A glutamate on a helix of the target, an acyl dehydratase of the MaoC family, drew a cluster of polar side chains from the starting design, a 63-residue minibinder. All structures and outcomes described here reflected a computational prediction of the interface, and none came from an experiment.

Target sequence: MTTYFEDRSEGDTDRFGSYHVTEAEIVEFATTYDPQWFHTDPVRAESASIYGRLIASGWHTAAMTMRMLVDHRLRDAKALGALGVDDLRWPNPVFPGETLSVETEVVETRRSEGAPERGIVRTDVRTVDDTDETKLEMTPIVLYASREA

Starting binder sequence: MSDQERYVKEKYAENFEDIKKGVDYLVERYGDDESVHRIYARAYSQQFGITEEDFLAFVRSRR

Co-folded model of the target and the binder:
Amino acid sequence: MTTYFEDRSEGDTDRFGSYHVTEAEIVEFATTYDPQWFHTDPVRAESASIYGRLIASGWHTAAMTMRMLVDHRLRDAKALGALGVDDLRWPNPVFPGETLSVETEVVETRRSEGAPERGIVRTDVRTVDDTDETKLEMTPIVLYASREA
Amino acid sequence: MSDQERYVKEKYAENFEDIKKGVDYLVERYGDDESVHRIYARAYSQQFGITEEDFLAFVRSRR
């Protein structure tokens, strides 16, 4: 079923996804995009990092979150793109072996001024592990097509 | 000590101990998984200046 602007309501919540994080993918992502030693060298991370273990880049956590959003929320939506992301935070690190999921709450819907064919949906996004510990928070601002256009 | 280990020790002397720790970790944890070895070869090459070829040869010599 295709989701339009009118199908998102303030206060709507959802929970989805099951992303198993591997050490190898943490190293692979970070080697390309964030090659700091505590993301790429598990031996050194174990002995010298403040967390005592390899951790995912925060940007990798955002990428894993985005993948779950695409698979469970956006693939069948008339999303026209994102205008930005508010309040991006990484409260806790992601370790190898963790399984992640996403919780969402729609916090604002607003039809675009002068453009009745589209509207803005702001959604609080929280990425959590299987103990409900928060790994990422952000509020994407996504433009949706209106069914009434 | 294998010939490959001696070669790496001589060629990469400043970083040899860090390279060896990584190779030993990789062999112990991932055995013969060559796809994982290639991911780590790229990471260690970037960090320590060892070529991917020399790193992978070292891994193979330790298996």
């Amino acid at each position: 079923m295709t989701t339009y602007f009118e199908d998102r309501s303030e206060g709507d919540t959802d929970r989805f996804g099951s992303y198993h994080v591997t050490e190898a993918e943490i190293v692979e992502f970070a080697t390309t995009y964030d090659p700091q030693w505590f993301h790429t060298d598990p031996v050194r991370a174990e002995s010298a990092s403040i967390y005592g273990r390899l951790i995912a880049s925060g940007w990798h956590t955002a990428a894993m979150t985005m993948r779950m959003l695409v698979d469970h929320r956006l693939r069948d939506a008339k999303a026209l793109g994102a205008l930005g992301v508010d309040d991006l935070r990484w409260p806790n690190p992601v370790f190898p072996g963790e399984t992640l999921s996403v919780e969402t709450e729609v916090v604002e819907t607003r039809r675009s001024e002068g453009a009745p064919e589209r509207g803005i949906v702001r959604t609080d996004v929280r990425t959590v592990d299987d103990t409900d510990e928060t790994k990422l928070e952000m509020t994407p601002i996504v433009l949706y097509a209106s069914r009434e256009a | 000590m294998s010939d490959q280990e001696r070669y790496v020790k001589e060629k990469y002397a400043e970083n040899f101990e860090d390279i060896k720790k990584g190779v030993d970790y990789l062999v112990e944890r991932y055995g013969d998984d060559e796809s994982v070895h290639r991911i780590y070869a790229r990471a260690y090459s970037q960090q320590f200046g060892i070529t991917e070829e020399d790193f992978l040869a070292f891994v193979r010599s330790r298996r």

That glutamate, target E23, formed hydrogen bonds with binder Y25, Y30 and Y40 and a salt bridge with binder R29. The site also included target A24, V27, E28, T31, T32, W37, T40, P42, V43 and R44 in helices, and P35, Q36 and D41 in loops. The binder met it with its second helix (K21, Y25, R29, Y30) and its third (I39 through Q47). Every replacement was made in the binder, and each variant was compared with the baseline, the best design up to that point.

## Variant 1: M1R

M1, in the loop at the binder's N-terminus, had no persistent contact with the target. With M1R on the binder, predicted binding was up against the baseline. The arginine made no steady contact either, so the contacts did not explain the gain. M1R was carried forward.

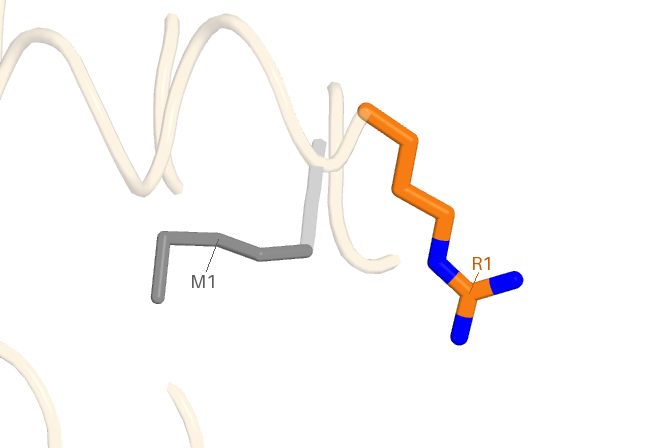
M1R with the old binder laid onto the new pose, the old side chain gray and the new one orange; target residues, blue in the close-ups, were too distant to be drawn. Here and below, any dashes link polar atoms that lie close in one sampled model; the description keeps to bonds found in a majority of the models.

## Variant 2: G22A+Q47R

G22 in the second helix had no steady contact, while Q47 in the third hydrogen-bonded to target T40. Following G22A+Q47R, the binder was predicted to bind more weakly. A22 grazed target V43, and R47 formed a salt bridge with target D41 but lay near the like charge of target R44. The bond to T40 disappeared, as did that from binder Q46 to the target T31 backbone. These costs may have outweighed the salt bridge, although neither replacement was isolated.

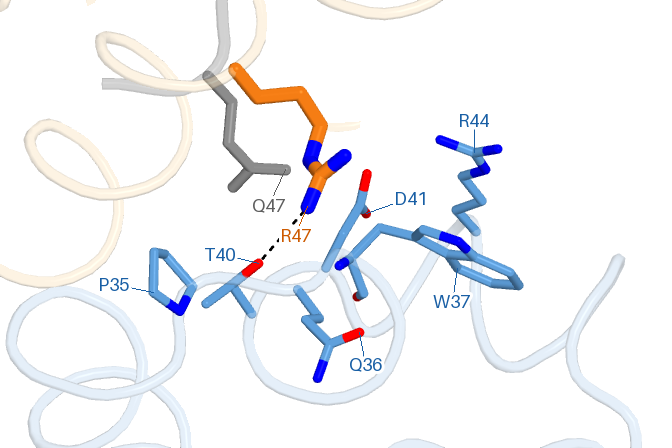
Q47R with target P35, W37, T40, D41 and R44.

## Variant 3: I39L+Y44N

In the third helix, I39 rested against target V27 and E28, and Y44 hydrogen-bonded to target D41. Where I39L+Y44N was made, predicted affinity fell sharply. The binder could no longer be placed reliably. Leucine branches differently from isoleucine and asparagine has far less reach than tyrosine, so either contact might have suffered.

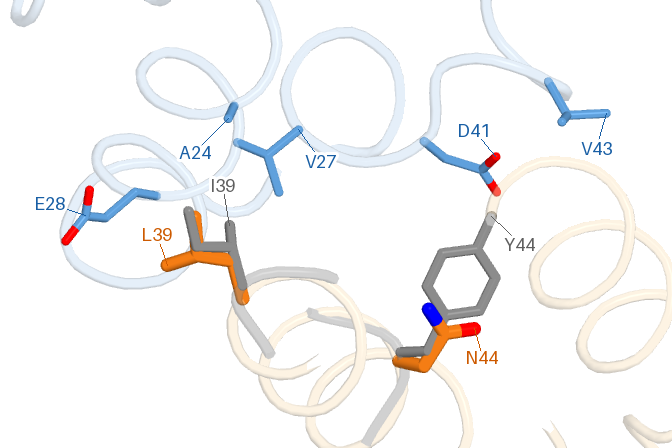
I39L+Y44N with target V27, E28 and D41.

## Variant 4: Y30L+A43V

Y30 in the second helix hydrogen-bonded to target E23, and A43 in the third lay against target T31. Y30L+A43V appeared highly detrimental to predicted binding, and the binding mode became uncertain. Leucine has no hydroxyl to offer the glutamate, and valine may have crowded T31, but their effects could not be separated.

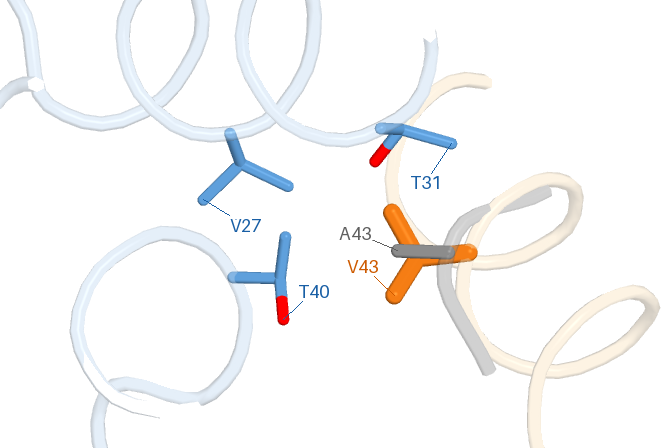
A43V with target V27, T31 and T40.

## Variant 5: R42T+F48N

R42 lay along target T31 and hydrogen-bonded to target T32, while F48, also in the third helix, only brushed target D41. With R42T+F48N, computed binding was down against the baseline. No dependable pose emerged. Threonine was perhaps too short to reach T32, though the loss of the ring at position 48 could also have mattered.

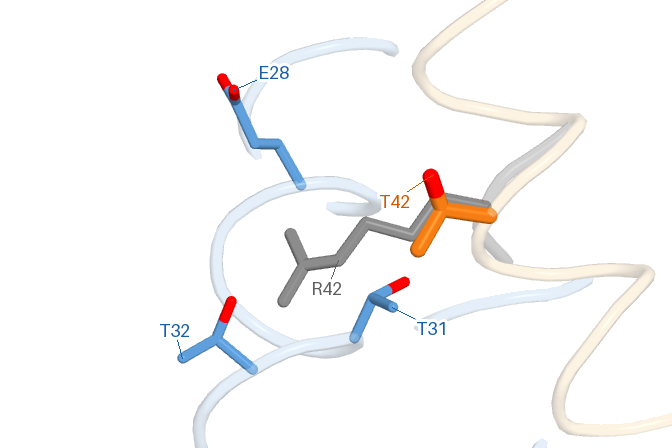
R42T with target E28, T31 and T32.

## Variant 6: Y40H+R42Y

Y40 in the third helix hydrogen-bonded to target E23 and covered target V27 and P42, while R42 engaged target T31 and T32. Following Y40H+R42Y, modelled binding was much weaker. The pose was unresolved. A smaller, more polar ring may have suited the nonpolar V27 and P42 poorly, or tyrosine may have failed to follow the flexible arginine's path.

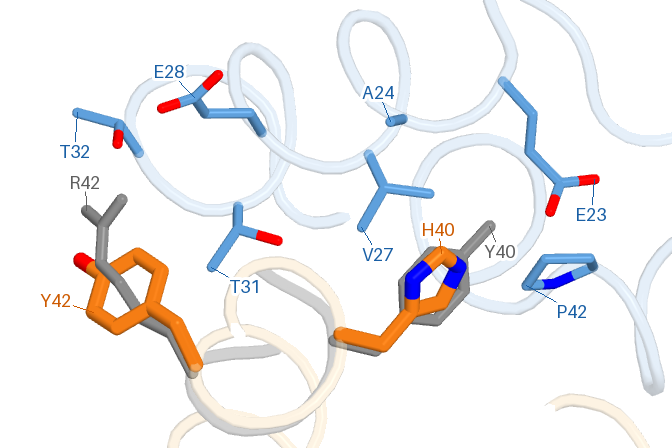
Y40H+R42Y with target E23, V27, T31, T32 and P42.

## Variant 7: I39W

Binder I39 sat against V27 and E28 on the target's helix. Where I39W was made, expected affinity dropped steeply. No trustworthy placement was found, plausibly because the large indole did not fit where the binder's helix met the target's.

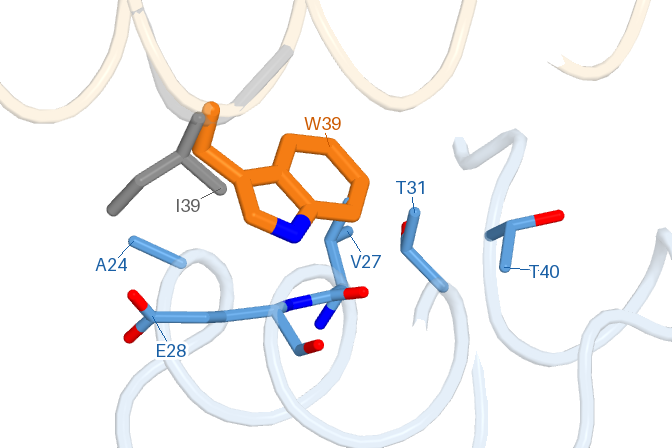
I39W laid onto the earlier design's pose, with target A24, V27, E28 and T31.

## Variant 8: Y25H

Y25 in the second helix hydrogen-bonded to target E23 and lay across target E23, P42 and V43. Y25H appeared detrimental to predicted binding. Histidine kept the hydrogen bond but packed only against V43, and binder Y30 lost its own bond to E23. The smaller ring probably covered too little of this surface.

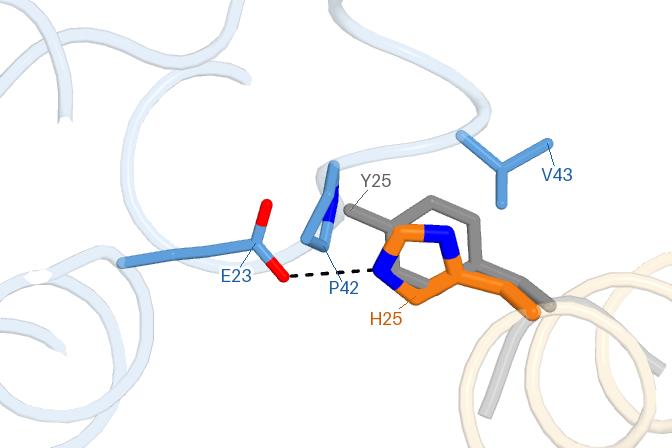
Y25H with target E23, P42 and V43.

## Variant 9: Y40R

The hydroxyl of binder Y40 bonded to target E23, and its ring lay on target V27 and P42. With Y40R, predicted binding was far below the baseline. The binder's position became uncertain. Although arginine could in principle pair with E23, a flexible, charged chain was presumably a poor substitute for a ring on this nonpolar patch.

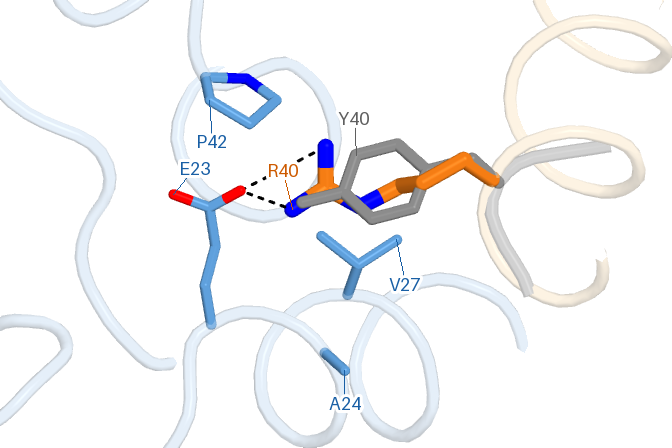
Y40R with target E23, A24, V27 and P42.

## Variant 10: F48Y

Binder F48 made only glancing contact with target D41. Following F48Y, the binder was predicted to bind more strongly. Y48 hydrogen-bonded to D41, which binder Y44 already engaged. The added hydroxyl likely turned a marginal contact into a useful one by giving the carboxylate a donor while keeping the ring. F48Y joined M1R in the baseline.

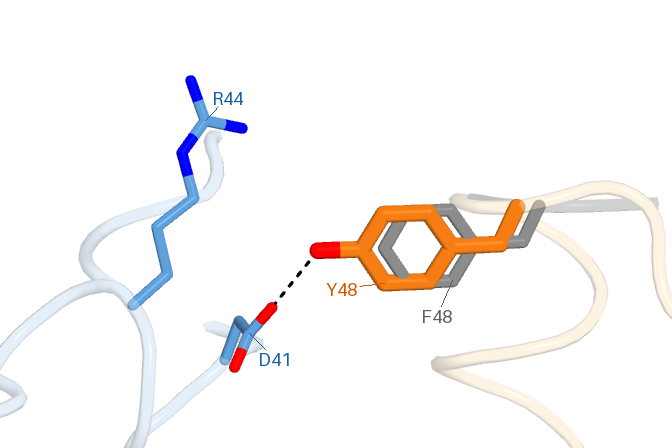
F48Y with target D41 and R44.

## Variant 11: Y44H

Binder Y44 hydrogen-bonded to D41 in a target loop. Where Y44H was made, computed affinity slipped. H44 had no lasting contact with the target. Histidine can donate a hydrogen bond, but it was probably too short to reach D41, as the asparagine of variant 3 may also have been.

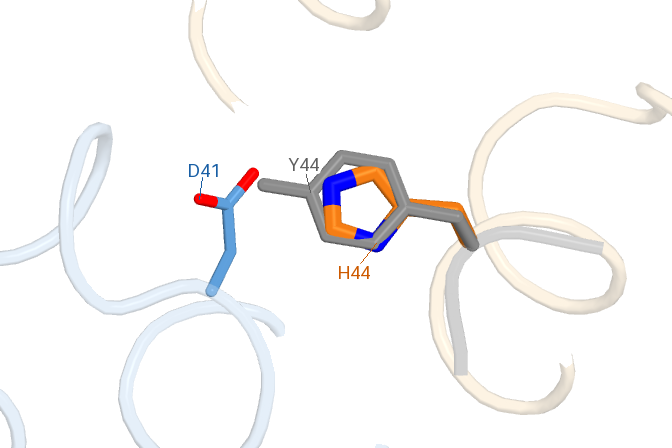
Y44H with target D41.

## Variant 12: Y25I

Binder Y25 combined a hydrogen bond to target E23 with packing that extended over target P42 and V43. Y25I appeared severely detrimental to modelled binding, and no reliable complex was obtained. Isoleucine is shorter and has no donor, so it probably reproduced neither role.

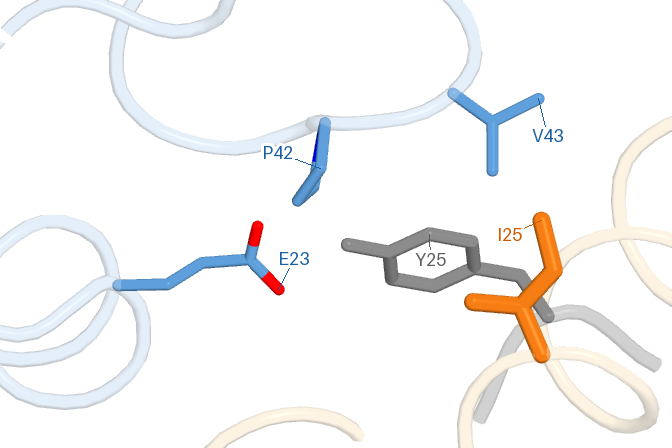
Y25I with target E23, P42 and V43.

## Variant 13: I39F

The branched side chain of binder I39 touched target V27 and E28. With I39F, predicted binding was down by a wide margin. As with tryptophan, the pose could not be established, suggesting that this space did not accommodate an aromatic ring.

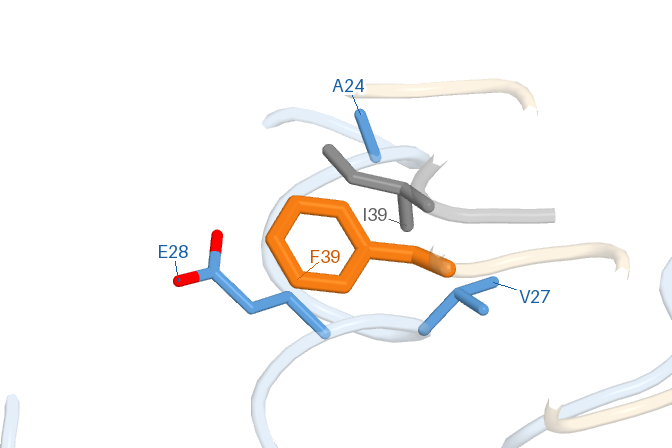
I39F with target A24, V27 and E28.

## Variant 14: Y25R

Binder Y25 lay over target E23, P42 and V43, with its hydroxyl bonded to the glutamate. Following Y25R, the binder was expected to bind more weakly. R25 formed salt bridges with target E23 and E46 and still touched P42 and V43, but no longer packed against E23. The charge pairs may have been too exposed to water to compensate for the rigid ring.

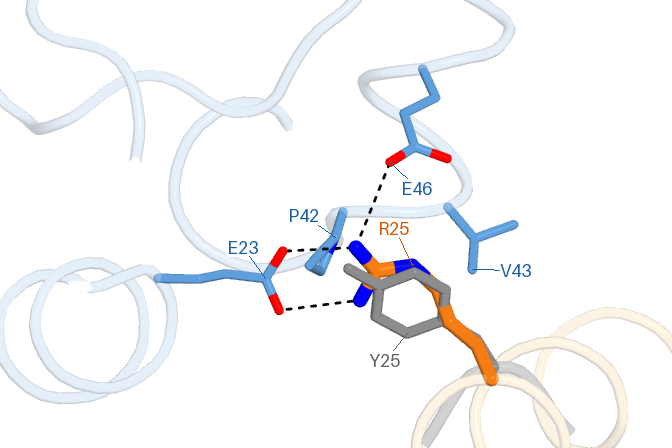
Y25R with target E23, P42, V43 and E46.

## Variant 15: Y25W

The phenol of binder Y25 both covered target E23, P42 and V43 and donated to E23. Where Y25W was made, predicted affinity declined. Tryptophan preserved the packing but lacked the hydrogen bond, and binder Y40 also lost its bond to E23. Covering the surface thus seemed insufficient without a suitably placed donor at position 25.

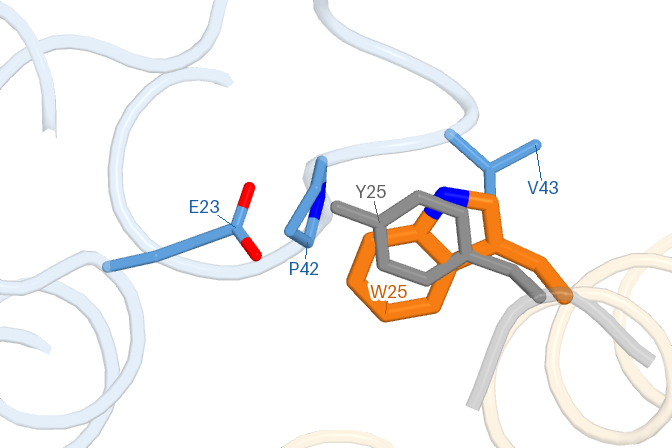
Y25W with target E23, P42 and V43.

## Variant 16: Y40F+Q46V

Y40 bonded to target E23 and rested on target V27 and P42, while Q46, further along the third helix, hydrogen-bonded to the target T31 backbone. Y40F+Q46V appeared strongly beneficial to predicted binding. Both hydrogen bonds were gone, but F40 kept the ring's packing and V46 settled against target T31 and P35. Binder D18 also came near the like-charged target D41.

Nonpolar contact may have served better than polar groups, which must shed water to bind, especially as E23 had other partners. Neither replacement was tested alone, and both were carried forward.

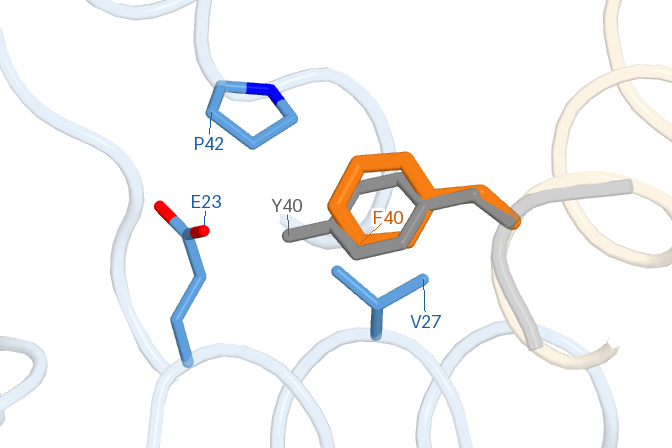
Y40F with target E23, V27 and P42.

## Variant 17: K9A+S35A

Neither K9 in the first helix nor S35 in the third was in regular contact with the target. With K9A+S35A, predicted binding was about level with the baseline. The alanines made no steady contacts either, consistent with positions outside the interface. The pair was not retained.

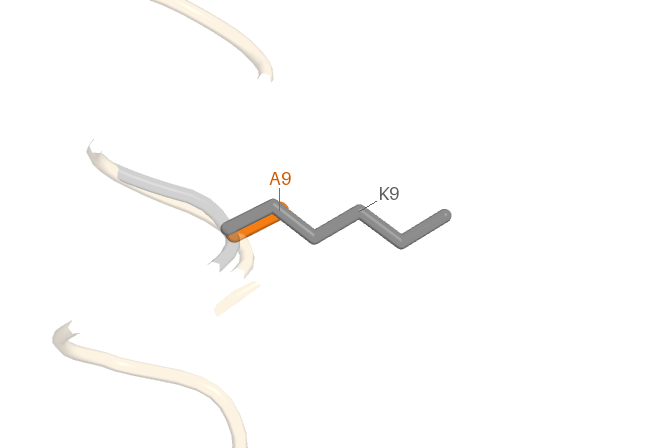
K9A, with no target residue near enough to be drawn.

## Variant 18: I39L

Binder I39 still packed against target V27 and E28. Following I39L, this time alone, modelled binding was weaker. Leucine kept contact with E28 but lost V27, and a new hydrogen bond from binder Y48 to target R44 did not make up the difference. Together with the aromatic replacements, this suggested that isoleucine's shape mattered, beyond its nonpolar character.

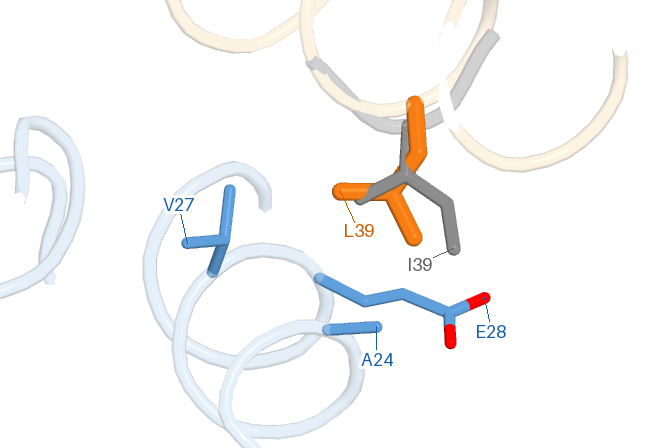
I39L with target A24, V27 and E28.

## Variant 19: Y25R

Binder Y25 had kept its bond to target E23 and its packing on target E23, P42 and V43 in the baseline containing F40 and V46. Where Y25R was made in this background, predicted affinity slipped again. The salt bridges to target E23 and E46 returned, with packing on P42 and V43. Binder D18 moved away from target D41, but binder V46 lost contact with target T31. Added charge pairing again seemed unable to replace the tyrosine's fit.

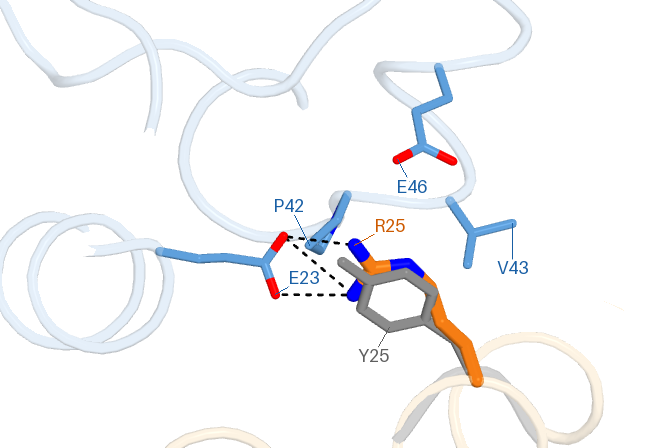
Y25R with target E23, P42, V43 and E46.

## The best design and the target's preferences

The best design was variant 16, which carried M1R+Y40F+Q46V+F48Y. It had a confidently modelled interface and was predicted to bind far better than the starting design.

Final binder sequence: RSDQERYVKEKYAENFEDIKKGVDYLVERYGDDESVHRIFARAYSVQYGITEEDFLAFVRSRR

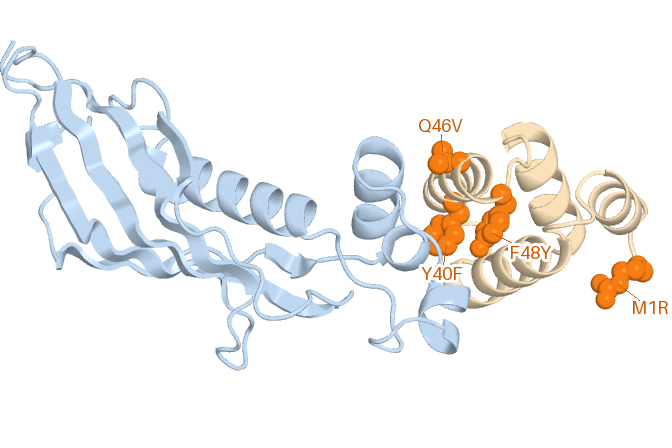
The whole final complex, with the target pale blue, the binder pale orange and the side chains that differed from the start as orange spheres.

The predictions favored long, uncharged donors at the target's carboxylates. Binder Y25 was preferred over histidine, isoleucine, arginine and tryptophan, apparently because it both bonded to target E23 and covered E23, P42 and V43. At target D41, tyrosine outperformed histidine at binder position 44 and phenylalanine at position 48.

Between these acidic sites, the predictions favored closely fitted nonpolar side chains: isoleucine at position 39 against target V27 and E28, and, as a pair, phenylalanine at 40 over target V27 and P42 with valine at 46 against target T31 and P35. The best design also retained K21 on target V43, R29 and Y30 at target E23, R42 at target T31 and T32, and Q47 at target P35, W37 and T40, although none of these was tested singly.

The predictions disfavored aromatic rings or leucine at binder position 39, arginine at 40, shorter side chains at 25 and 44, and trading the tyrosine at 25 for salt bridges, even on this acidic surface.